# Recognizing a phosphate-binding protein with a nanobody

Arginines and glutamines lie beside small hydrophobic patches on the helices and loops of this site, part of a phosphate-binding protein from Gemmatimonadaceae. To bind there, a nanobody must cover the nonpolar surface while replacing the water stripped from the polar groups. All structures and changes in binding described here were computed, not measured.

Target: MHIHSSLLVMARVALCLAVTGCTRAADAHVPAGAVITLAGSTSIQPFAERWAEEYAGGRIIVQSGGSTAGIKAAHDGTADIGMSSRALQPAETAGLVETVVARDGIAVIVHASNPVRALTYAQLRAIYGGTIRNWRQLGGPDAAITVITREDGSGTRDAFEQFVMGASHEITASALVTAYSGGLRKMVSQDPNAIGYVTFSQLNPQVHALAIDGVTPTEPSIASGAYRLQRPFVFLTRGAPQGAAQQFIAYVLSDAGQRIARAEGLAPVTIQ

Starting nanobody: EVQLVESGGGLVQAGGSLRLSCVASGIDSWVNFQAWYRQPPGNERDWVATIESDTIDYADSVKGRFTVSRDNAKNTLYLQMNSLEPEDTATYYCWDVDRDIWGQGTLVTVSS

Computed backbone of the complex, before any changes:
């Protein structure tokens, strides 16, 4: 194993240097620039962690906080790469470069035991707006609907609102709010009467994804565009990516990085 | 364009009856998912009844007193309201759930 290998290190060692003697090896330095920090979307976080785990070019620290926090962290330089699971607003774009790293669908979920399996967009909007408040109005059990949404600054919430609620409807004030995508899925999995939404790739058997307007969210229906509730996953940097950030983003966009996206159920991006 | 127009509201004494109509225009066949809602003065709109296909369901507060029916040939949804109580005072709306279209409402006032 490492015997055919190199280590004369020195391991000590040090670097530079070079010569006939054993020195402070010459000092093999751990590059200080090998550590980069990602911050933002809780929907991107598990994929960023998977990319970080497989990445050989350095240490990647992944922090969450939601897409709006990720955009701010990129602006402020408190993260090397911001993560957003929504498109940026024009006021957010100054000084940032956006790199789309994948596309994903937003699944609308209910508890696995809920007999309601499909909604129209109008029914979904009415549920989230508070006009439909009991599952019996939709052919389900006589039970109040527990509406669950994400916090302000969530890219998943912003995308959901844009596609489902539009400009003229707001999510009901009686909705329960949770701060991250995994928490929303967990709340739905524990409440037979709950409805929520999460990125499609984060579904598990404890929840059921609804068909919307007759289209079930699946890898093919998301890839073809038949399932309309979709959004980009975006990495953000201050100016063009440089150094360790550039190397990591290039890895994510490489065949290897995009195979990870595909294996996790995301739609890969086309490299220009 | 599809429009819904309610009619049949008015002033009635407690214990009385009214029949509301909701006529859909601009559509060949109006048979899908429809509902009656009401909005008491100063309050949110409340569910009264839903009809989907031939299945009808009622809010508990009106069950047994109100009856929904539909005339598909006339694109008309009806609400027969019997044994009216002062608490039934509201503006009544019909709703095409799948098109997300509301009528403008008809006022029902139940006096004691």

Numbering is sequential along each chain, not an antibody scheme. Mutations were always in the binder, and residues numbered above 112 are the target's.

In the starting model, binder W95 of CDR3 lay against target A126, T131 and I132, while framework residues Y37, W47 and W102 met target T131, R136 and Q137. Binder aspartates formed salt bridges with target R125, R133 and R136. This design was the first lead, and each candidate was made from, and compared with, the current lead.

## T50Y/W95Y/D98A

T50Y/W95Y/D98A was predicted to disfavor binding. T50 in CDR2 had only grazed target Q137, whereas W95 had covered a largely nonpolar patch and D98 in CDR3 had hydrogen-bonded to target Q123. A smaller ring and a lost hydrogen bond were plausible costs, but the candidate could not be placed reliably on the target.

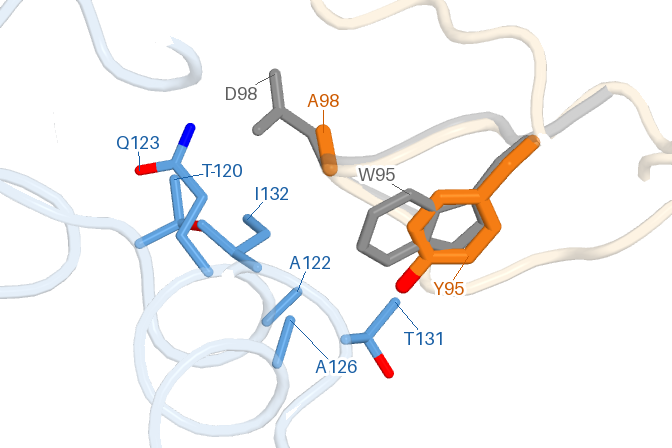
W95Y and D98A (old side chains gray, new orange) are laid onto the earlier pose near target Q123, A126, T131 and I132 (blue). These views use one predicted model apiece and draw its polar contacts as dashes; the text counts only contacts that most of the models share.

## F33K/D100Y

Carrying F33K/D100Y, the binder was predicted to bind worse than the current lead. F33 in CDR1 had rested against target Q123 and L138, and D100 in CDR3 had paired with target R125. Putting a charge beside a leucine and removing an arginine's partner could each have hurt, though no dependable model emerged.

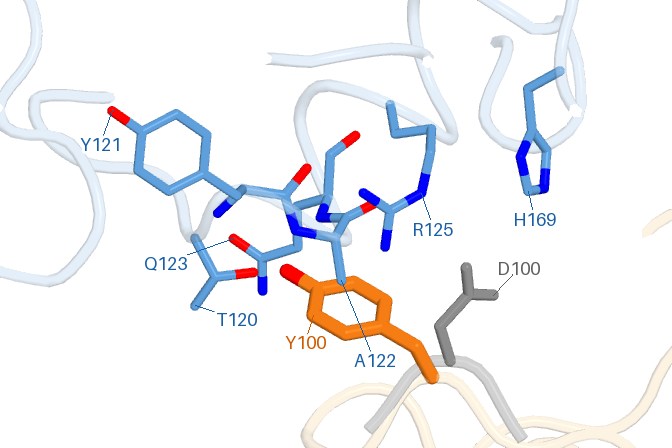
D100Y is laid onto the earlier pose near target R125 and H169.

## T50V/D98S

After T50V/D98S, the binder was expected to hold the target more loosely. Valine removed the hydroxyl of T50, and serine may have been too short to reach target Q123 as D98 had. The binding geometry was too uncertain to confirm either effect.

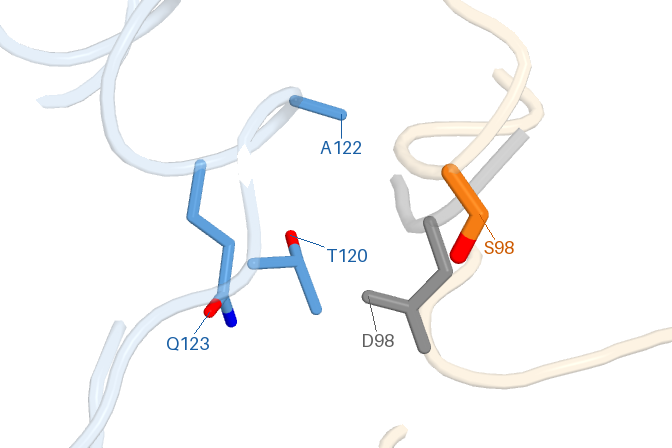
D98S is shown near target T120, A122 and Q123.

## F33Y/R99Y

With F33Y/R99Y, the binder far outperformed the current lead in prediction. Where F33 had offered only nonpolar contact, Y33 hydrogen-bonded to the backbone of target Q137. Position 99 in CDR3 made no lasting contact as either residue.

Elsewhere, binder E52 gained a hydrogen bond to target Q123, and V97 settled against target A122 and formed a backbone hydrogen bond to R125. Binder K63 no longer lay near the like-charged target R136. The new hydroxyl may have anchored this arrangement, although R99Y could have contributed. Both mutations were carried forward.

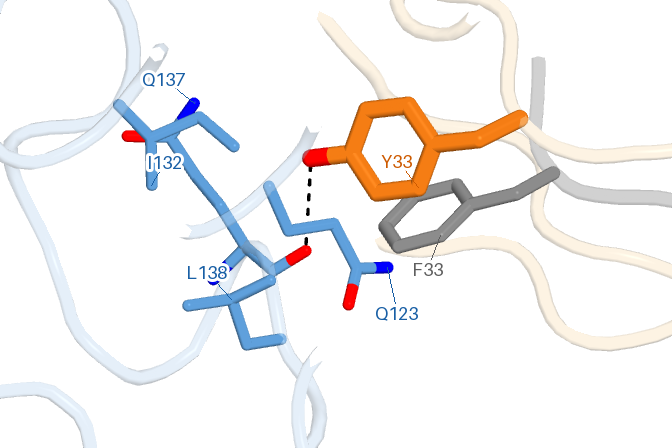
F33Y is shown near target Q123, I132, Q137 and L138.

## Y33V/E52S/V97I

When Y33V/E52S/V97I was introduced, predicted binding declined sharply. V33 and S52 lost the hydrogen bonds that Y33 and E52 had made to target Q137 and Q123, and binder D57 left target R136. I97 kept the valine's contacts, so the shortened side chains at 33 and 52 were the likelier cause.

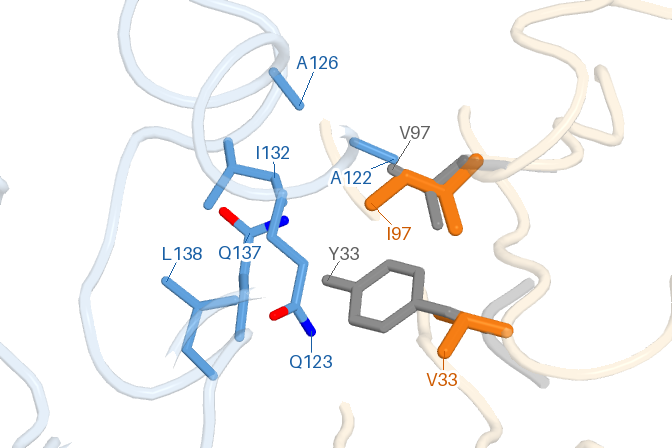
V97I and Y33V are shown near target A122, Q123, I132 and Q137.

## D54G/D57Y/D98M

D54G/D57Y/D98M was predicted to favor binding. In CDR2, D57 had leaned on target R136, whereas Y57 lay against target L138 and G139, a leucine and an exposed stretch of backbone well suited to a flat ring. Position 54 stayed out of contact, and M98, like D98 in the current lead, only brushed target A122 and R125.

Binder Y33 also gained packing against target Q137, while the salt bridges from D46 to target R133 and from D100 to target R125 disappeared. Better packing may have outweighed these ion pairs. This candidate became the current lead.

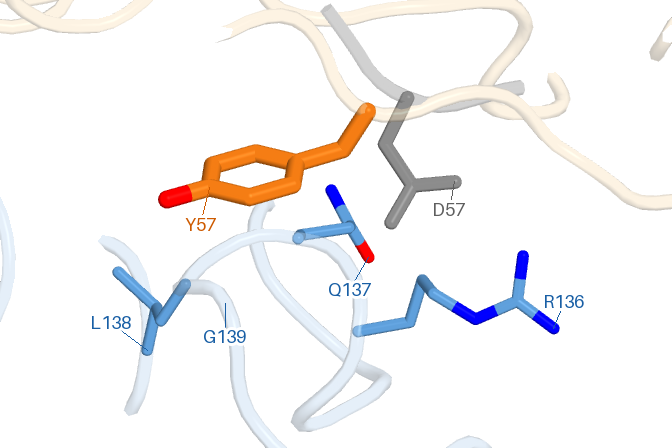
D57Y is shown near target R136, Q137, L138 and G139.

## S53G/I56T

Carrying S53G/I56T, the binder was predicted to bind better than the current lead. Neither CDR2 position touched the target consistently before or after, so the contacts did not explain the gain. Glycine may have eased a turn, or threonine may have better suited an exposed position. Both mutations were kept.

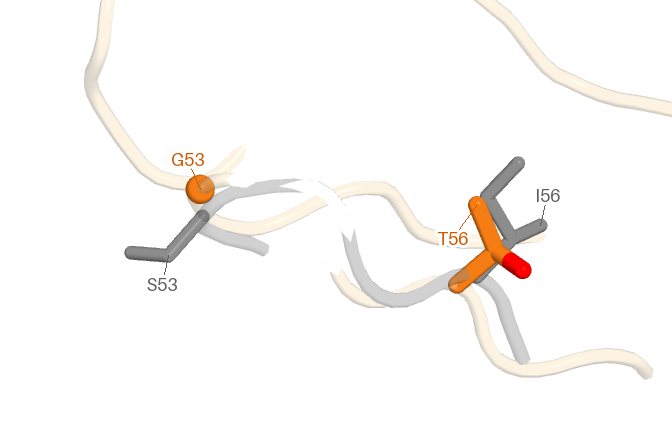
S53G and I56T are shown with no target residue close enough to be drawn.

## E52R/Y58W

After E52R/Y58W, the binder was expected to hold the target far more loosely. E52 had hydrogen-bonded to target Q123, and arginine replaced that acceptor with a longer donor of opposite charge. Y58 in CDR2 had made a backbone hydrogen bond to target R136, which a bulkier ring might have disturbed. No trustworthy complex was obtained to test either idea.

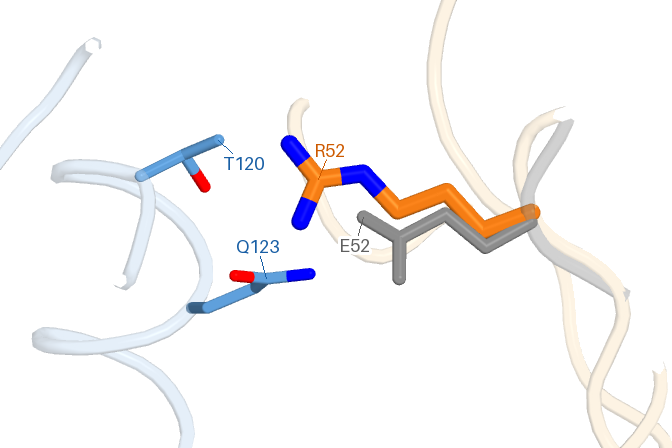
E52R is laid onto the earlier pose near target T120 and Q123.

## Q34T/V97A

With Q34T/V97A, the binder performed like the current lead in prediction. Position 34 in CDR1 remained off the interface. A97 gave up the valine's packing against target A122 and Q123 but kept the backbone hydrogen bond to R125, and binder Y33 gained contact with Q123. The valine side chain thus appeared dispensable here. Neither mutation was adopted.

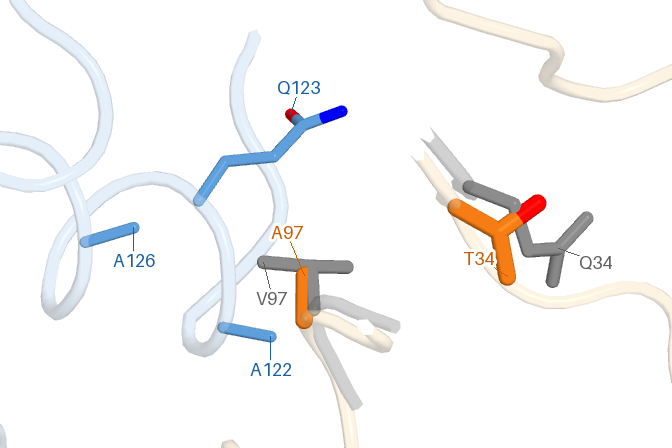
V97A and Q34T are shown with target A122, Q123 and A126.

## Y57S/D100S

When Y57S/D100S was introduced, predicted binding fell steeply, and the binder's placement became uncertain. Y57 had covered target L138 and G139, and D100 by then touched and hydrogen-bonded to target H169. Serine was probably too small to take over one or both roles.

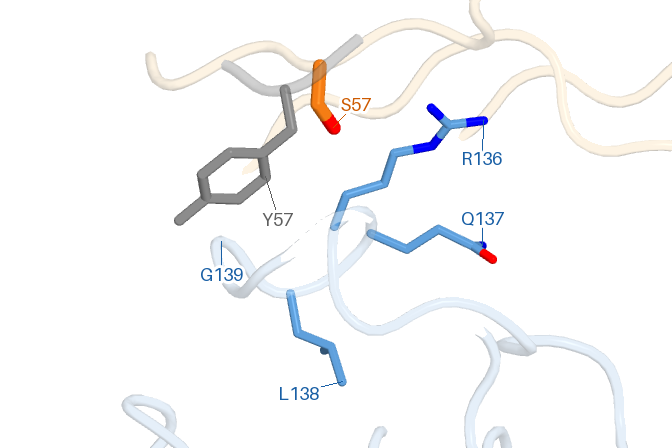
Y57S is shown near target R136, Q137, L138 and G139.

## T50V/V97I

T50V/V97I was predicted to disfavor binding strongly, and it yielded no reliable complex. The lead's contacts did not readily explain this, since T50 only grazed target Q137 and isoleucine had earlier preserved the contacts of V97. The threonine hydroxyl may have had a structural role, or the extra carbon at 97 may have been costly.

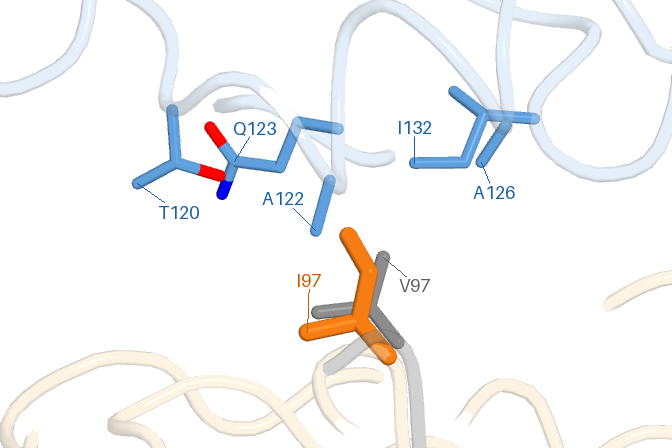
V97I is laid onto the earlier pose near target A122, Q123 and A126.

## Y33S/Y58W

Carrying Y33S/Y58W, the binder was predicted to bind far worse, with no well-defined orientation. Y33 had lain against target I132 and Q137 while bonding to the Q137 backbone. Serine kept a hydroxyl but lacked the ring that delivered it. Y58W, at the backbone link to target R136, may have added to the loss.

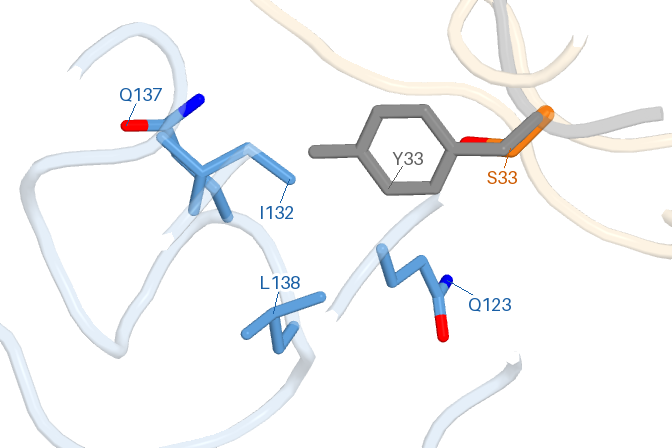
Y33S is shown near target Q123, I132, Q137 and L138.

## Y33F/V97A

After Y33F/V97A, the binder was expected to hold the target much more loosely. F33 still packed, against target Q123, I132 and L138, but could not hydrogen-bond to the Q137 backbone. A97 again kept only its backbone bond to target R125. Because V97A had been tolerated alongside Q34T, the comparison pointed to the missing tyrosine hydroxyl as the main cost.

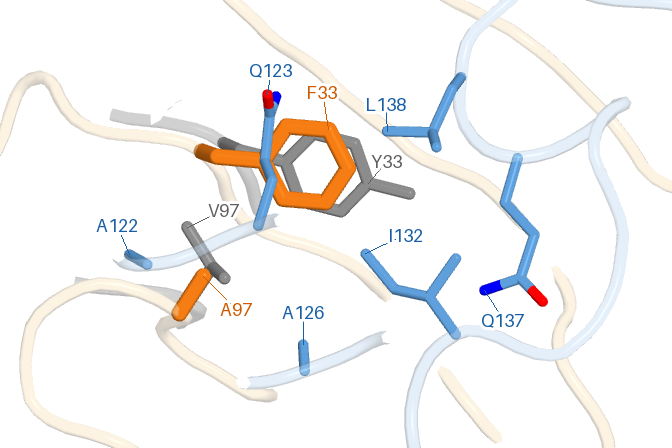
Y33F and V97A are shown near target A122, Q123, I132, Q137 and L138.

## T50V/Y57Q

With T50V/Y57Q, the binder badly underperformed the current lead in prediction and could not be positioned with confidence. Flexible, polar glutamine was probably a poor substitute for the ring over target L138 and G139. However, T50V, next to target Q137, had also featured in other weakened candidates, so the cause remained ambiguous.

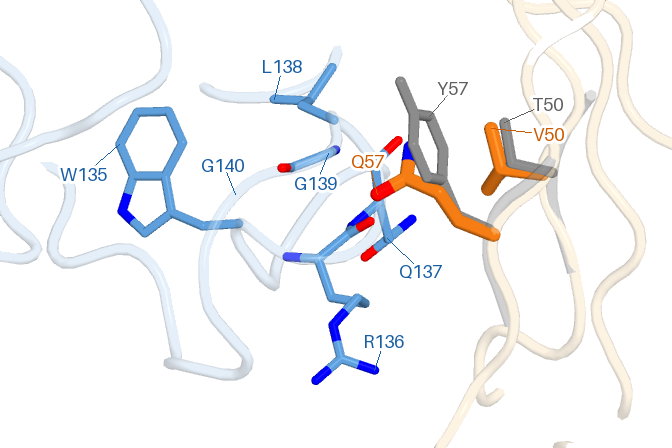
Y57Q and T50V are laid onto the earlier pose near target Q137, L138 and G139.

## E52D/W95Y/V97I

When E52D/W95Y/V97I was introduced, predicted binding declined. D52 preserved the hydrogen bond to target Q123, and I97 extended its packing to target A126. Y95, however, touched only target T131, losing the tryptophan's contacts with A126 and I132. Binder D100 gained contact with target R125, while Y33 lost its packing on Q137. Poorer coverage by the smaller ring at 95 was a likely contributor.

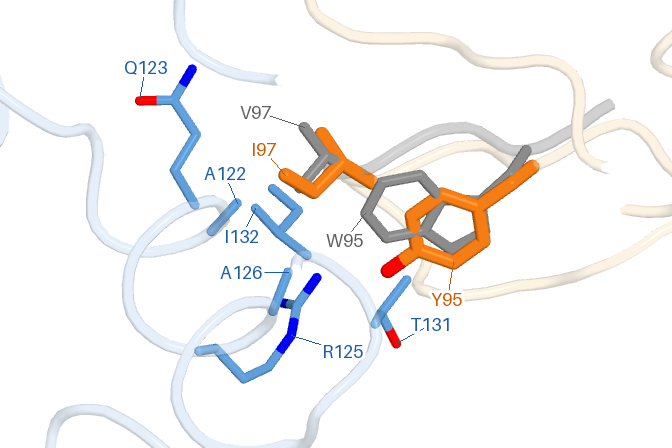
V97I and W95Y are shown near target A122, A126, T131 and I132.

## Y57E/D100Y

Y57E/D100Y was predicted to disfavor binding strongly. Glutamate put a charge where Y57 had covered target L138, and tyrosine replaced the compact carboxylate that had bonded to target H169. Either could have been responsible, and the modelled complex was too doubtful to separate them.

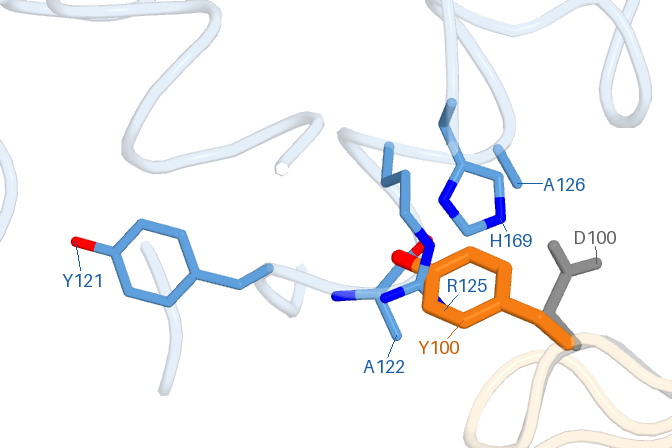
D100Y is laid onto the earlier pose near target R125, A126 and H169.

## What the target asks of a binder

The best design was the lead reached with S53G/I56T, which carried F33Y/S53G/D54G/I56T/D57Y/D98M/R99Y in all. It was predicted to bind far better than the starting nanobody, although its modelled interface was only moderately certain.

Final nanobody: EVQLVESGGGLVQAGGSLRLSCVASGIDSWVNYQAWYRQPPGNERDWVATIEGGTTYYADSVKGRFTVSRDNAKNTLYLQMNSLEPEDTATYYCWDVMYDIWGQGTLVTVSS

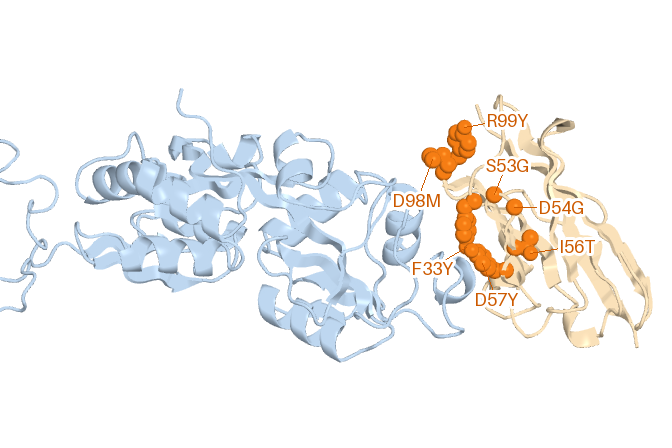
The final complex is shown with the target in pale blue, the binder in pale orange and the side chains that differ from the start as orange spheres.

The predictions favored aromatic residues matched to particular patches of the target. The best-supported preference was for tyrosine at binder position 33, with its ring against target I132 and Q137 and its hydroxyl at the Q137 backbone. They also favored tyrosine at 57 over target L138 and G139, and tryptophan at 95 across target A126, T131 and I132. Framework Y37, W47 and W102, never varied, completed this aromatic surface.

Around it, the favored design placed carboxylates at binder positions 52, 60 and 100, facing target Q123, R136 and H169 respectively. Backbone hydrogen bonds linked binder R45, Y58 and V97 to target R133, R136 and R125, and either valine or alanine appeared acceptable at 97. Glycines at 53 and 54 and threonine at 56 accompanied predicted gains without steady contact. Like charges remained close between binder D60 and target D142 and, once again, between binder K63 and target R136.

The predictions argued against losing the ring or hydroxyl at 33, putting small or polar nonaromatic residues at 57, shrinking W95, or removing the acids at 52 and 100. Candidates that replaced T50 or carried Y58W or V97I also consistently fared worse. Since every mutation came with at least one other, each of these preferences remained an inference from combinations.